Biochemist: The target is a DUF2154 domain-containing protein from Veillonella, possibly just one domain of it: MKNGVPEYDLEINQGDDFYRTIQFSMGDKPFDITDCTFRFGGRYNLSNKKLDFTGQVEVLDSHTIRLHIPNEVTGKLQANTDYKMPKKAYYDVQMIKDGYERRILQGVVNIYAGNAYKVAIDTK

The starting nanobody, numbered sequentially like the target, is: QVQLVESGGALVQPGGSLRLSCAASGFTFPILAMRWYRQAPGKEREWVAGMNAGNGYTSYEDSVKGRFTISRDDARNTVYLQMNSLKPEDTAVYYCNVVSNEPYWGQGTQVTVSS

In silico complex, binder last:
């Protein structure tokens, strides 16, 4: 946990759909998110003021969201040419409710290269 | 480029009604939330009403519940604030706020409620 925000690192393969399910609780009890929406996105440099990429957030039920980055987005992410050396990015998830926004999750995104990146100059 | 253009602010008598509009254009990322804020002279900007884009849930600041209604016209990409039973304390500049890849703000429209 950093700055009071839970940390959780993500692993993304370039060109693949990415999914991650997150459940919310307050202490030992589920936390109701029915009236909330969420922003999910990342940046390659923490000094950037704007997100470099965004994902989607689906509310599955009153306590559960699913993060999704479609394959057309992951296919355009920056990645290293060495598939064993992931490119790092930094993401957060912000909860939006009423008149405020609060970061509820953050971490590193490790982005692994796809085969198309190895042979192409222009990543799709 | 993202543009938010508010309109509909006017001078009205107490008990009157107004409908504010916020026309949104130029978004390349999904819109996540649409909100209205207001700022009276010498006061901090305060949240008035909001709508979640995906699930359509709406919420209101306590002093406007039952009097104000936020709505959206997806075909026109426009957010509305219907304000009924207006009171002098509703006098303020009203700002549209749209959250996407980042929050965006309109220029504001003046609402004055005075006898």

Structural biologist: The structures and binding effects here are all computed predictions, not measurements.

Biochemist: Take Asn55Ser/Ser100Asp/Asn101Ser. The binder's Asn55, in CDR2, hydrogen-bonds to the backbone of target Thr34. In CDR3, Ser100 grazes target Arg39, and Asn101 makes a backbone hydrogen bond to it. Is predicted binding stronger or weaker?

Structural biologist: Weaker, and the mutant has no reliable placement on the target. Shortening the asparagines or adding charge may unsettle the loops, but I can't separate the edits.

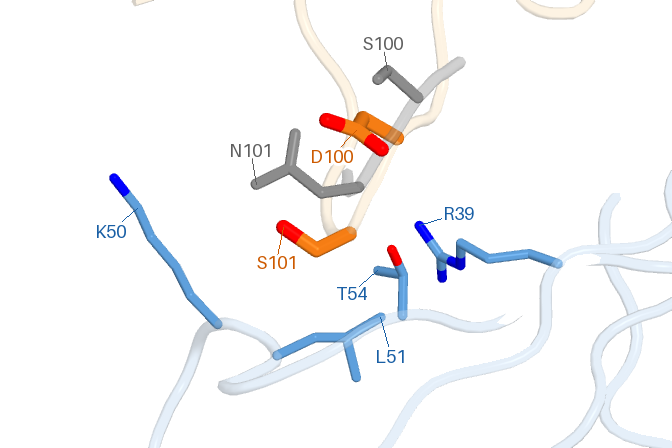
Asn101Ser and Ser100Asp are laid onto the earlier pose by target Arg39, Lys50, Leu51 and Thr54, with old side chains gray, new ones orange and target residues blue. These views use one predicted model apiece and draw its polar contacts as dashes; the description keeps to bonds found in a majority of the models.

Biochemist: In Asn52Arg/Glu102Asp/Pro103Glu, the binder's Asn52 in CDR2 starts out bonded to the backbone of target Asp35 and resting on Thr37. In CDR3, Glu102 forms a salt bridge with target Lys50, while Pro103 brushes Arg39 and Glu101. What is the net predicted effect?

Structural biologist: A loss in binding, with no dependable pose. Arginine may be too long, aspartate too short for the salt bridge, or the new glutamate repelled by target Glu101.

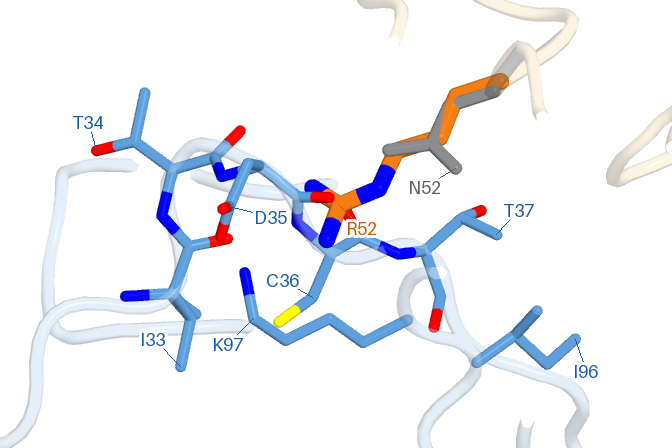
Asn52Arg is overlaid on the earlier pose near target Asp35, Thr37 and Ile96.

Biochemist: Consider Asn101Phe alone, at the residue whose backbone bonds to target Arg39. Would the binder be expected to hold on more firmly?

Structural biologist: No, less firmly, and its position becomes uncertain. Phenylalanine keeps the same backbone groups, so I suspect the bulky ring fits poorly or the amide is missed.

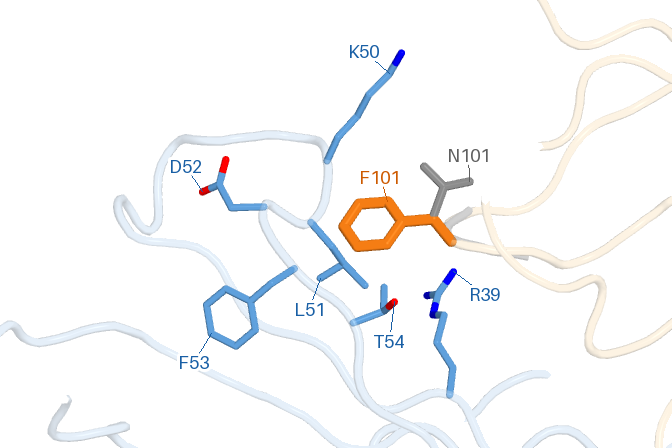
Asn101Phe is overlaid on the earlier pose by target Arg39, Lys50, Leu51 and Thr54.

Biochemist: The binder's Phe29, in CDR1, lies against target Thr54; Ser59, in CDR2, hydrogen-bonds to Asp98; and Ser100 skims Arg39. Does Phe29Val/Ser59Arg/Ser100Ala help or harm predicted binding?

Structural biologist: It harms it, and no clear binding mode emerges. Valine offers less packing surface, and arginine, though opposite in charge to Asp98, may not fit where serine does. Any of the edits could be responsible.

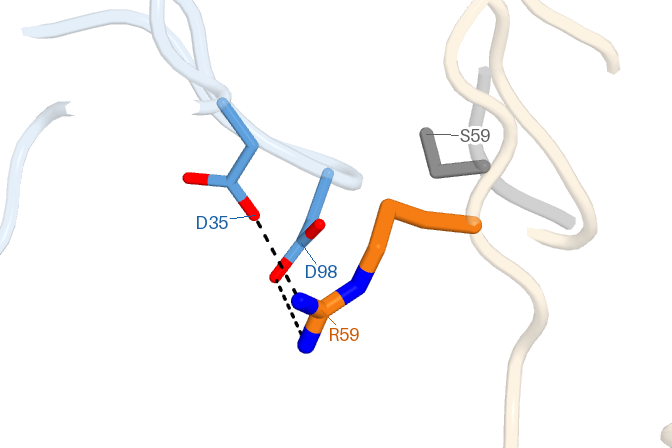
Ser59Arg is shown with target Asp35 and Asp98.

Biochemist: Asn52Gln lengthens the side chain that meets target Thr37 and the Asp35 backbone. Stronger or weaker, as modelled?

Structural biologist: Weaker, without a trustworthy pose. The amide is retained, so reach probably matters: an extra methylene could carry it past its partner.

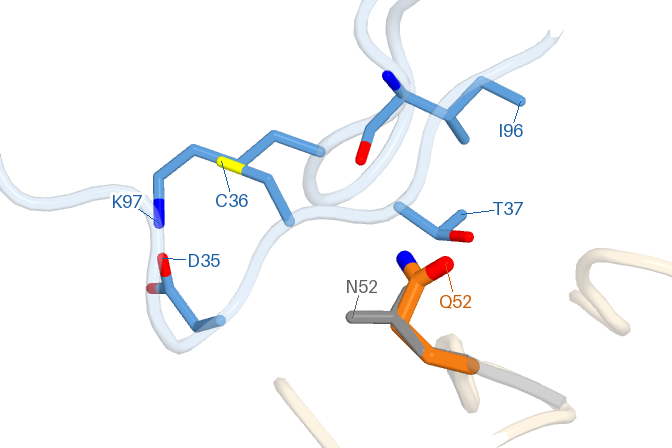
Asn52Gln is overlaid on the earlier pose near target Asp35, Cys36 and Thr37.

Biochemist: Now Met34Val/Ser100Thr/Pro103Tyr. The binder's Met34, in CDR1, has no persistent target contact. Ser100 lightly touches target Arg39, as Pro103 does Arg39 and Glu101. What is the net computed effect?

Structural biologist: A gain in binding, so this becomes the working design. Tyr103 packs against target Arg39 and Glu101 and hydrogen-bonds to Gln94, all on strands. Val34 and Thr100 add no contacts. The binder's Asn101 picks up target Thr54, while its Leu32 leaves Ile96 and its Arg35 loses a bond to the Asp98 backbone. A ring lying across long charged side chains is a plausible reason, though this mutant doesn't isolate it.

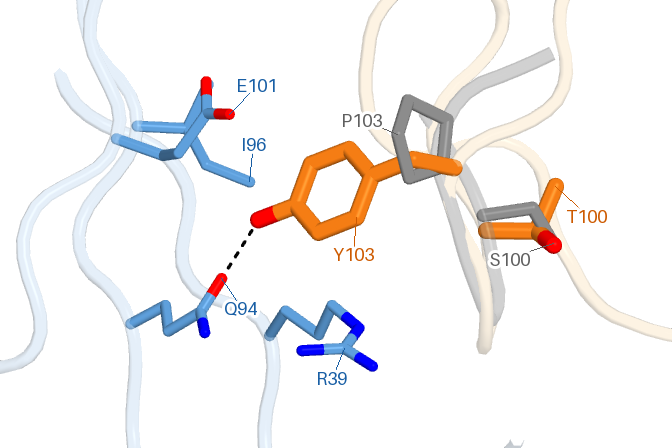
Pro103Tyr and Ser100Thr are shown with target Arg39, Gln94, Ile96 and Glu101.

Biochemist: In the working design, Phe29 grazes target Thr54, Ala33 in CDR1 grazes Thr37 and Ile96, and Thr100 grazes Arg39. Would Phe29Trp/Ala33Glu/Thr100Ser be expected to grip more firmly?

Structural biologist: No, far less firmly, and it can't be placed with confidence. Tryptophan may crowd the interface, or glutamate may put a charge against hydrophobic Ile96, but the causes are entangled.

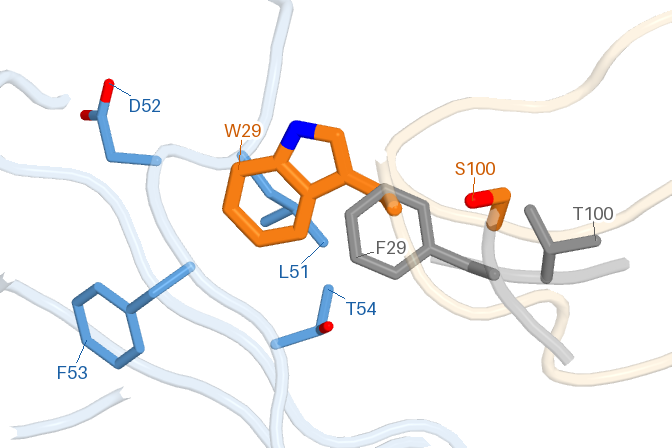
Phe29Trp and Thr100Ser are shown with target Leu51, Asp52, Phe53 and Thr54.

Biochemist: Tyr103Pro restores the proline in place of the ring that meets target Arg39, Gln94 and Glu101. Does that help or harm in the prediction?

Structural biologist: It harms binding greatly, leaving no settled pose. This isolates the tyrosine: Val34 and Thr100 can't sustain the gain without it. Proline has neither the broad face nor the hydroxyl.

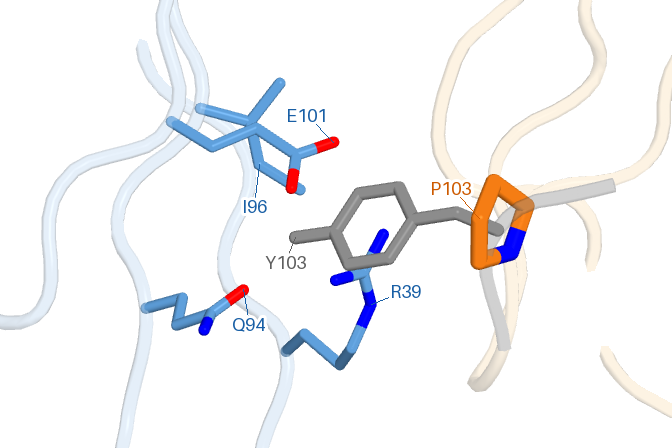
Tyr103Pro is shown with target Arg39, Gln94, Ile96 and Glu101.

Biochemist: Thr100Ser by itself removes a methyl from a residue that only brushes target Arg39. Is computed binding stronger or weaker?

Structural biologist: Stronger, and it is carried forward. Ser100 still only brushes Arg39, but other contacts shift. The binder's Phe29 spreads onto target Asp52 and Phe53. Its Asn101 trades Arg39 and Thr54 for a backbone-to-backbone hydrogen bond with target Leu51, and its Asn55 loses the Thr34 bond. Removing the branch perhaps lets CDR3 settle differently. It also points to Trp29 or Glu33 as the trouble earlier.

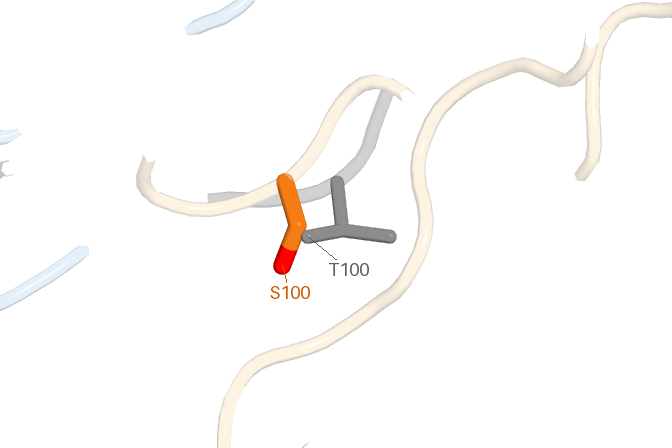
Thr100Ser is shown with no target residue close enough to draw.

Biochemist: Next is Leu32Gln/Asn101Thr/Tyr103Asn. Leu32, in CDR1, rests on target Arg39; Asn101 bonds to and packs against Leu51; Tyr103 covers Arg39, Gln94 and Glu101. What is the net predicted effect?

Structural biologist: A large loss. Gln32 still rests on Arg39, and Ser100 gains a backbone bond to it. But Thr101 only skims Leu51 and nearby target residues, Asn103 has just a hydrogen bond to target Glu101, and Phe29 leaves Phe53. The new polar contacts apparently can't replace the ring packing and the Leu51 pairing.

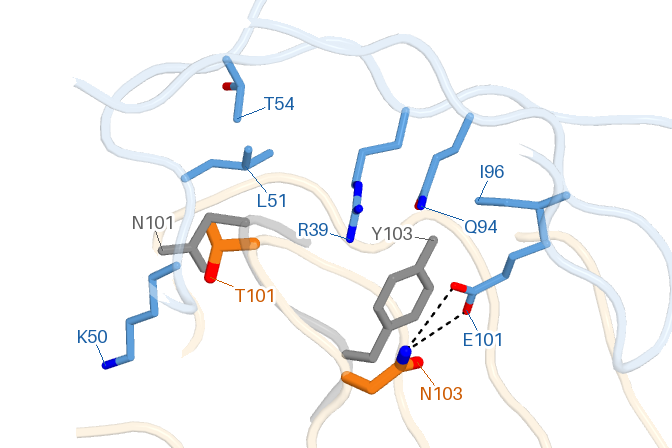
Asn101Thr and Tyr103Asn are shown with target Arg39, Leu51, Gln94 and Glu101.

Biochemist: Tyr103Trp changes the aromatic group lying on target Arg39 and Glu101 and bonded to Gln94. Would the modelled hold be firmer?

Structural biologist: No, much looser, with no convincing pose. Being aromatic isn't enough. The site probably suits tyrosine's size and the placement of its hydroxyl.

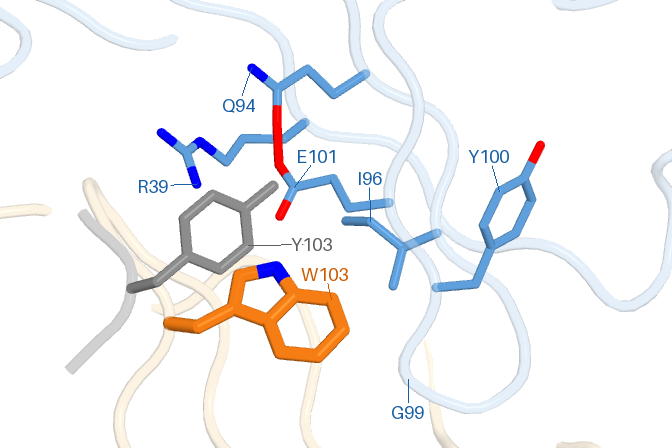
Tyr103Trp is shown with target Arg39, Gln94, Ile96 and Glu101.

Biochemist: Phe29 now lies along target Asp52, Phe53 and Thr54, Ser100 skims Arg39, and Tyr103 sits on Arg39, Gln94 and Glu101. Is Phe29Leu/Ser100Gly/Tyr103Gly predicted to help or harm?

Structural biologist: To harm, severely, and the binder has no well-defined placement. Both rings go, and glycines probably make CDR3 floppier. Losing the tyrosine might be enough, so this says little about leucine.

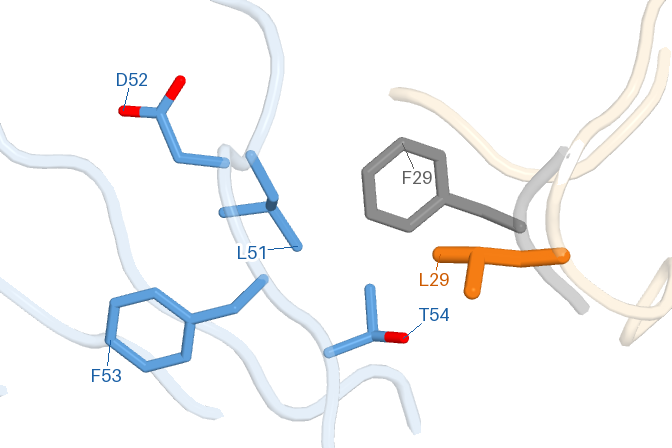
Phe29Leu is overlaid on the earlier pose by target Leu51, Asp52, Phe53 and Thr54.

Biochemist: The binder's Arg35, in CDR1, packs against target Gly99 and forms a salt bridge with Glu101. Is Arg35Gly stronger or weaker in the prediction?

Structural biologist: Much weaker, and the pose is uncertain. Glycine supplies neither charge nor packing, so the arginine is likely an anchor, though it may also support the nanobody's own structure.

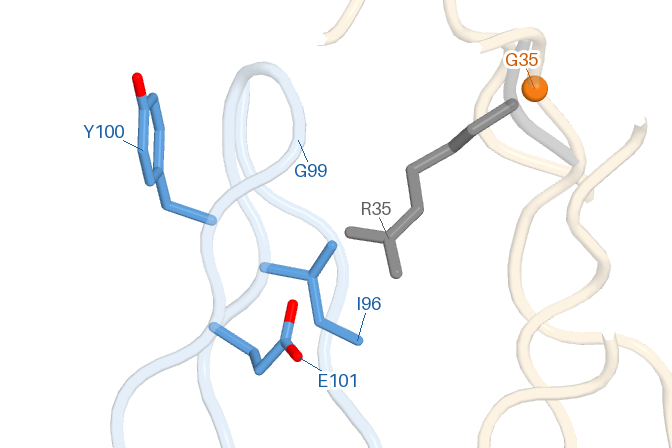
Arg35Gly is overlaid on the earlier pose near target Ile96, Gly99 and Glu101.

Biochemist: Phe29Arg puts a positive charge in place of the ring along target Asp52, Phe53 and Thr54. What is the net modelled effect?

Structural biologist: A loss in binding. Arg29 merely grazes Thr54 and forms no salt bridge with Asp52, while the binder's Asn101 loses its backbone pairing with Leu51. The binder's Ala33 gains packing on target Thr37, and its Asn52 swaps packing there for hydrogen bonds to Thr37 and the Cys36 backbone, but that doesn't compensate. This strand seems to prefer a flat hydrophobic partner.

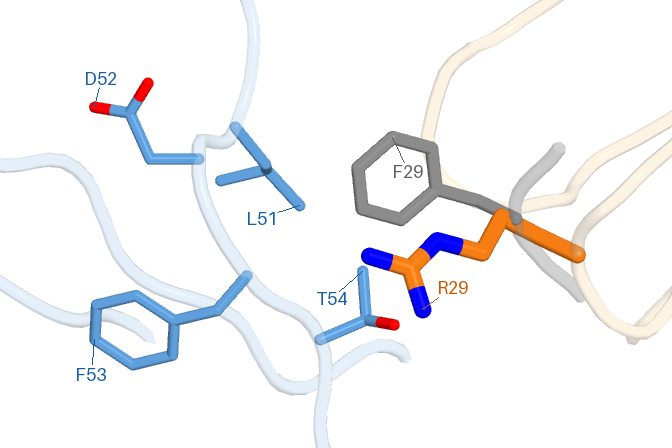
Phe29Arg is shown with target Leu51, Asp52, Phe53 and Thr54.

Biochemist: The binder's Asn55 now only brushes target Thr34. With Asn55Pro, would it be expected to hold on more firmly?

Structural biologist: Yes, more firmly, and this becomes the working design. Pro55 has no lasting target contact, though the binder's Arg35 regains its bond to the Asp98 backbone. Local contacts don't explain the gain; proline may stiffen CDR2 in a useful shape.

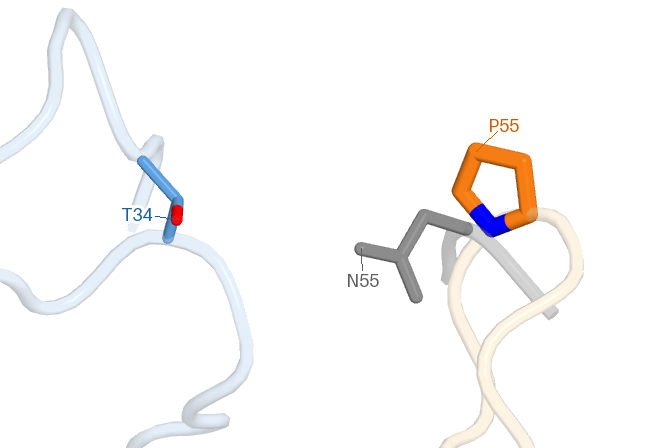
Asn55Pro is shown with target Thr34.

Biochemist: Tyr57, in CDR2, rests on target Asp35 and hydrogen-bonds to Asp98. Asn101 pairs with the Leu51 backbone, and Tyr103 meets Arg39, Gln94 and Glu101. Does Tyr57Asn/Asn101Val/Tyr103Asp help or harm computed binding?

Structural biologist: It does great harm, and no reliable pose remains. Both tyrosines shrink, valine could distort the backbone pairing, and aspartate brings like charge toward target Glu101. I can't apportion the loss.

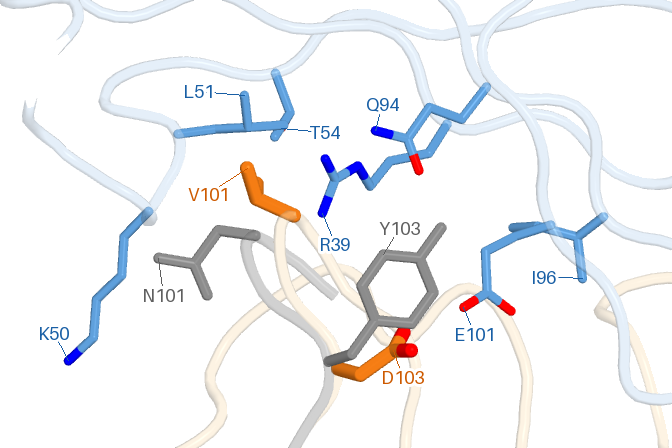
Asn101Val and Tyr103Asp are overlaid on the earlier pose by target Arg39, Leu51, Gln94 and Glu101.

Biochemist: In Ala33Gly/Tyr57Leu/Tyr103Trp, the old Ala33 has no steady target contact, Tyr57 spans target Asp35 and Asp98, and Tyr103 meets Arg39, Gln94 and Glu101. Stronger or weaker, as predicted?

Structural biologist: Far weaker, again without a clear placement. Leucine can't hydrogen-bond to Asp98, but Tyr103Trp was already costly alone, so the other edits can't be judged.

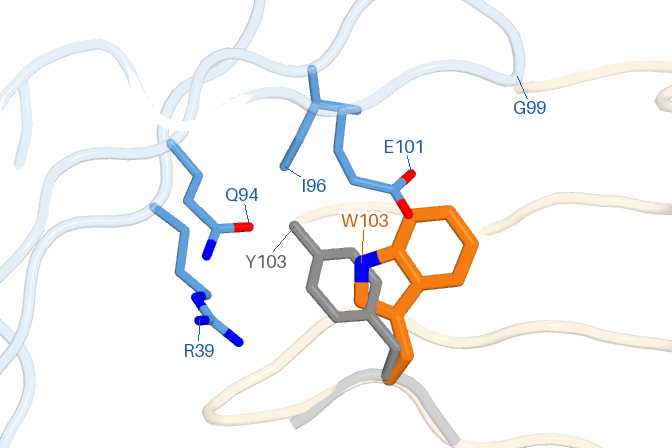
Tyr103Trp is overlaid on the earlier pose near target Arg39, Gln94 and Glu101.

Biochemist: Pro30, in CDR1, just touches target Thr54. What is the net predicted effect of Pro30Ile?

Structural biologist: A large loss, with no dependable pose. So light a contact doesn't explain it. Proline may shape the loop that presents Phe29, or isoleucine may not fit.

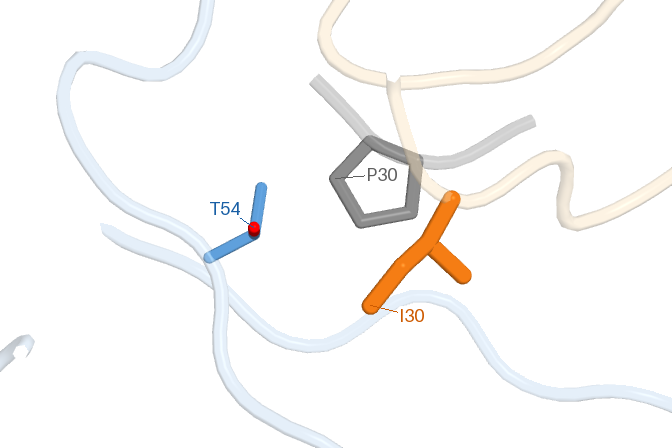
Pro30Ile is overlaid on the earlier pose beside target Thr54.

Biochemist: Which design comes out best overall?

Structural biologist: The one carrying Met34Val/Asn55Pro/Pro103Tyr, with position 100 back at serine. It is predicted to bind far better than the start, although confidence in its interface is only moderate and Val34 is never tested alone. Its sequence is: QVQLVESGGALVQPGGSLRLSCAASGFTFPILAVRWYRQAPGKEREWVAGMNAGPGYTSYEDSVKGRFTISRDDARNTVYLQMNSLKPEDTAVYYCNVVSNEYYWGQGTQVTVSS

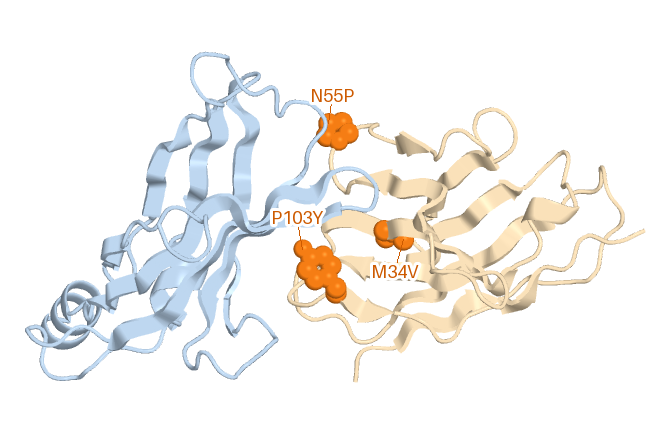
The final complex has the target in pale blue, the binder in pale orange and the side chains that differ from the start as orange spheres.

Biochemist: So what does this target want from a binder?

Structural biologist: On the target's strands, the predictions favor particular rings: tyrosine at binder position 103, lying over Arg39 and Glu101 and bonding to Gln94, and phenylalanine at 29, along Asp52 to Thr54. They also favor the binder's Arg35 pairing with target Glu101, and its Asn101 meeting the Leu51 backbone.

The binder's Tyr57 and Ser59 offer hydroxyls to target Asp98, and framework Tyr37 and Trp47 sit against the Asp98–Gly99 loop. Its Leu32 rests on target Arg39 and its Glu102 on Lys50. None of these is tested singly.

Loop shape appears to matter too, with proline favored at binder positions 30 and 55, and serine over threonine at 100. The predictions argue against tryptophan or proline at 103, arginine at 29 and stripping the side chain from 35. At least in the starting design, they also disfavor a bulky ring at 101 and a longer amide at 52.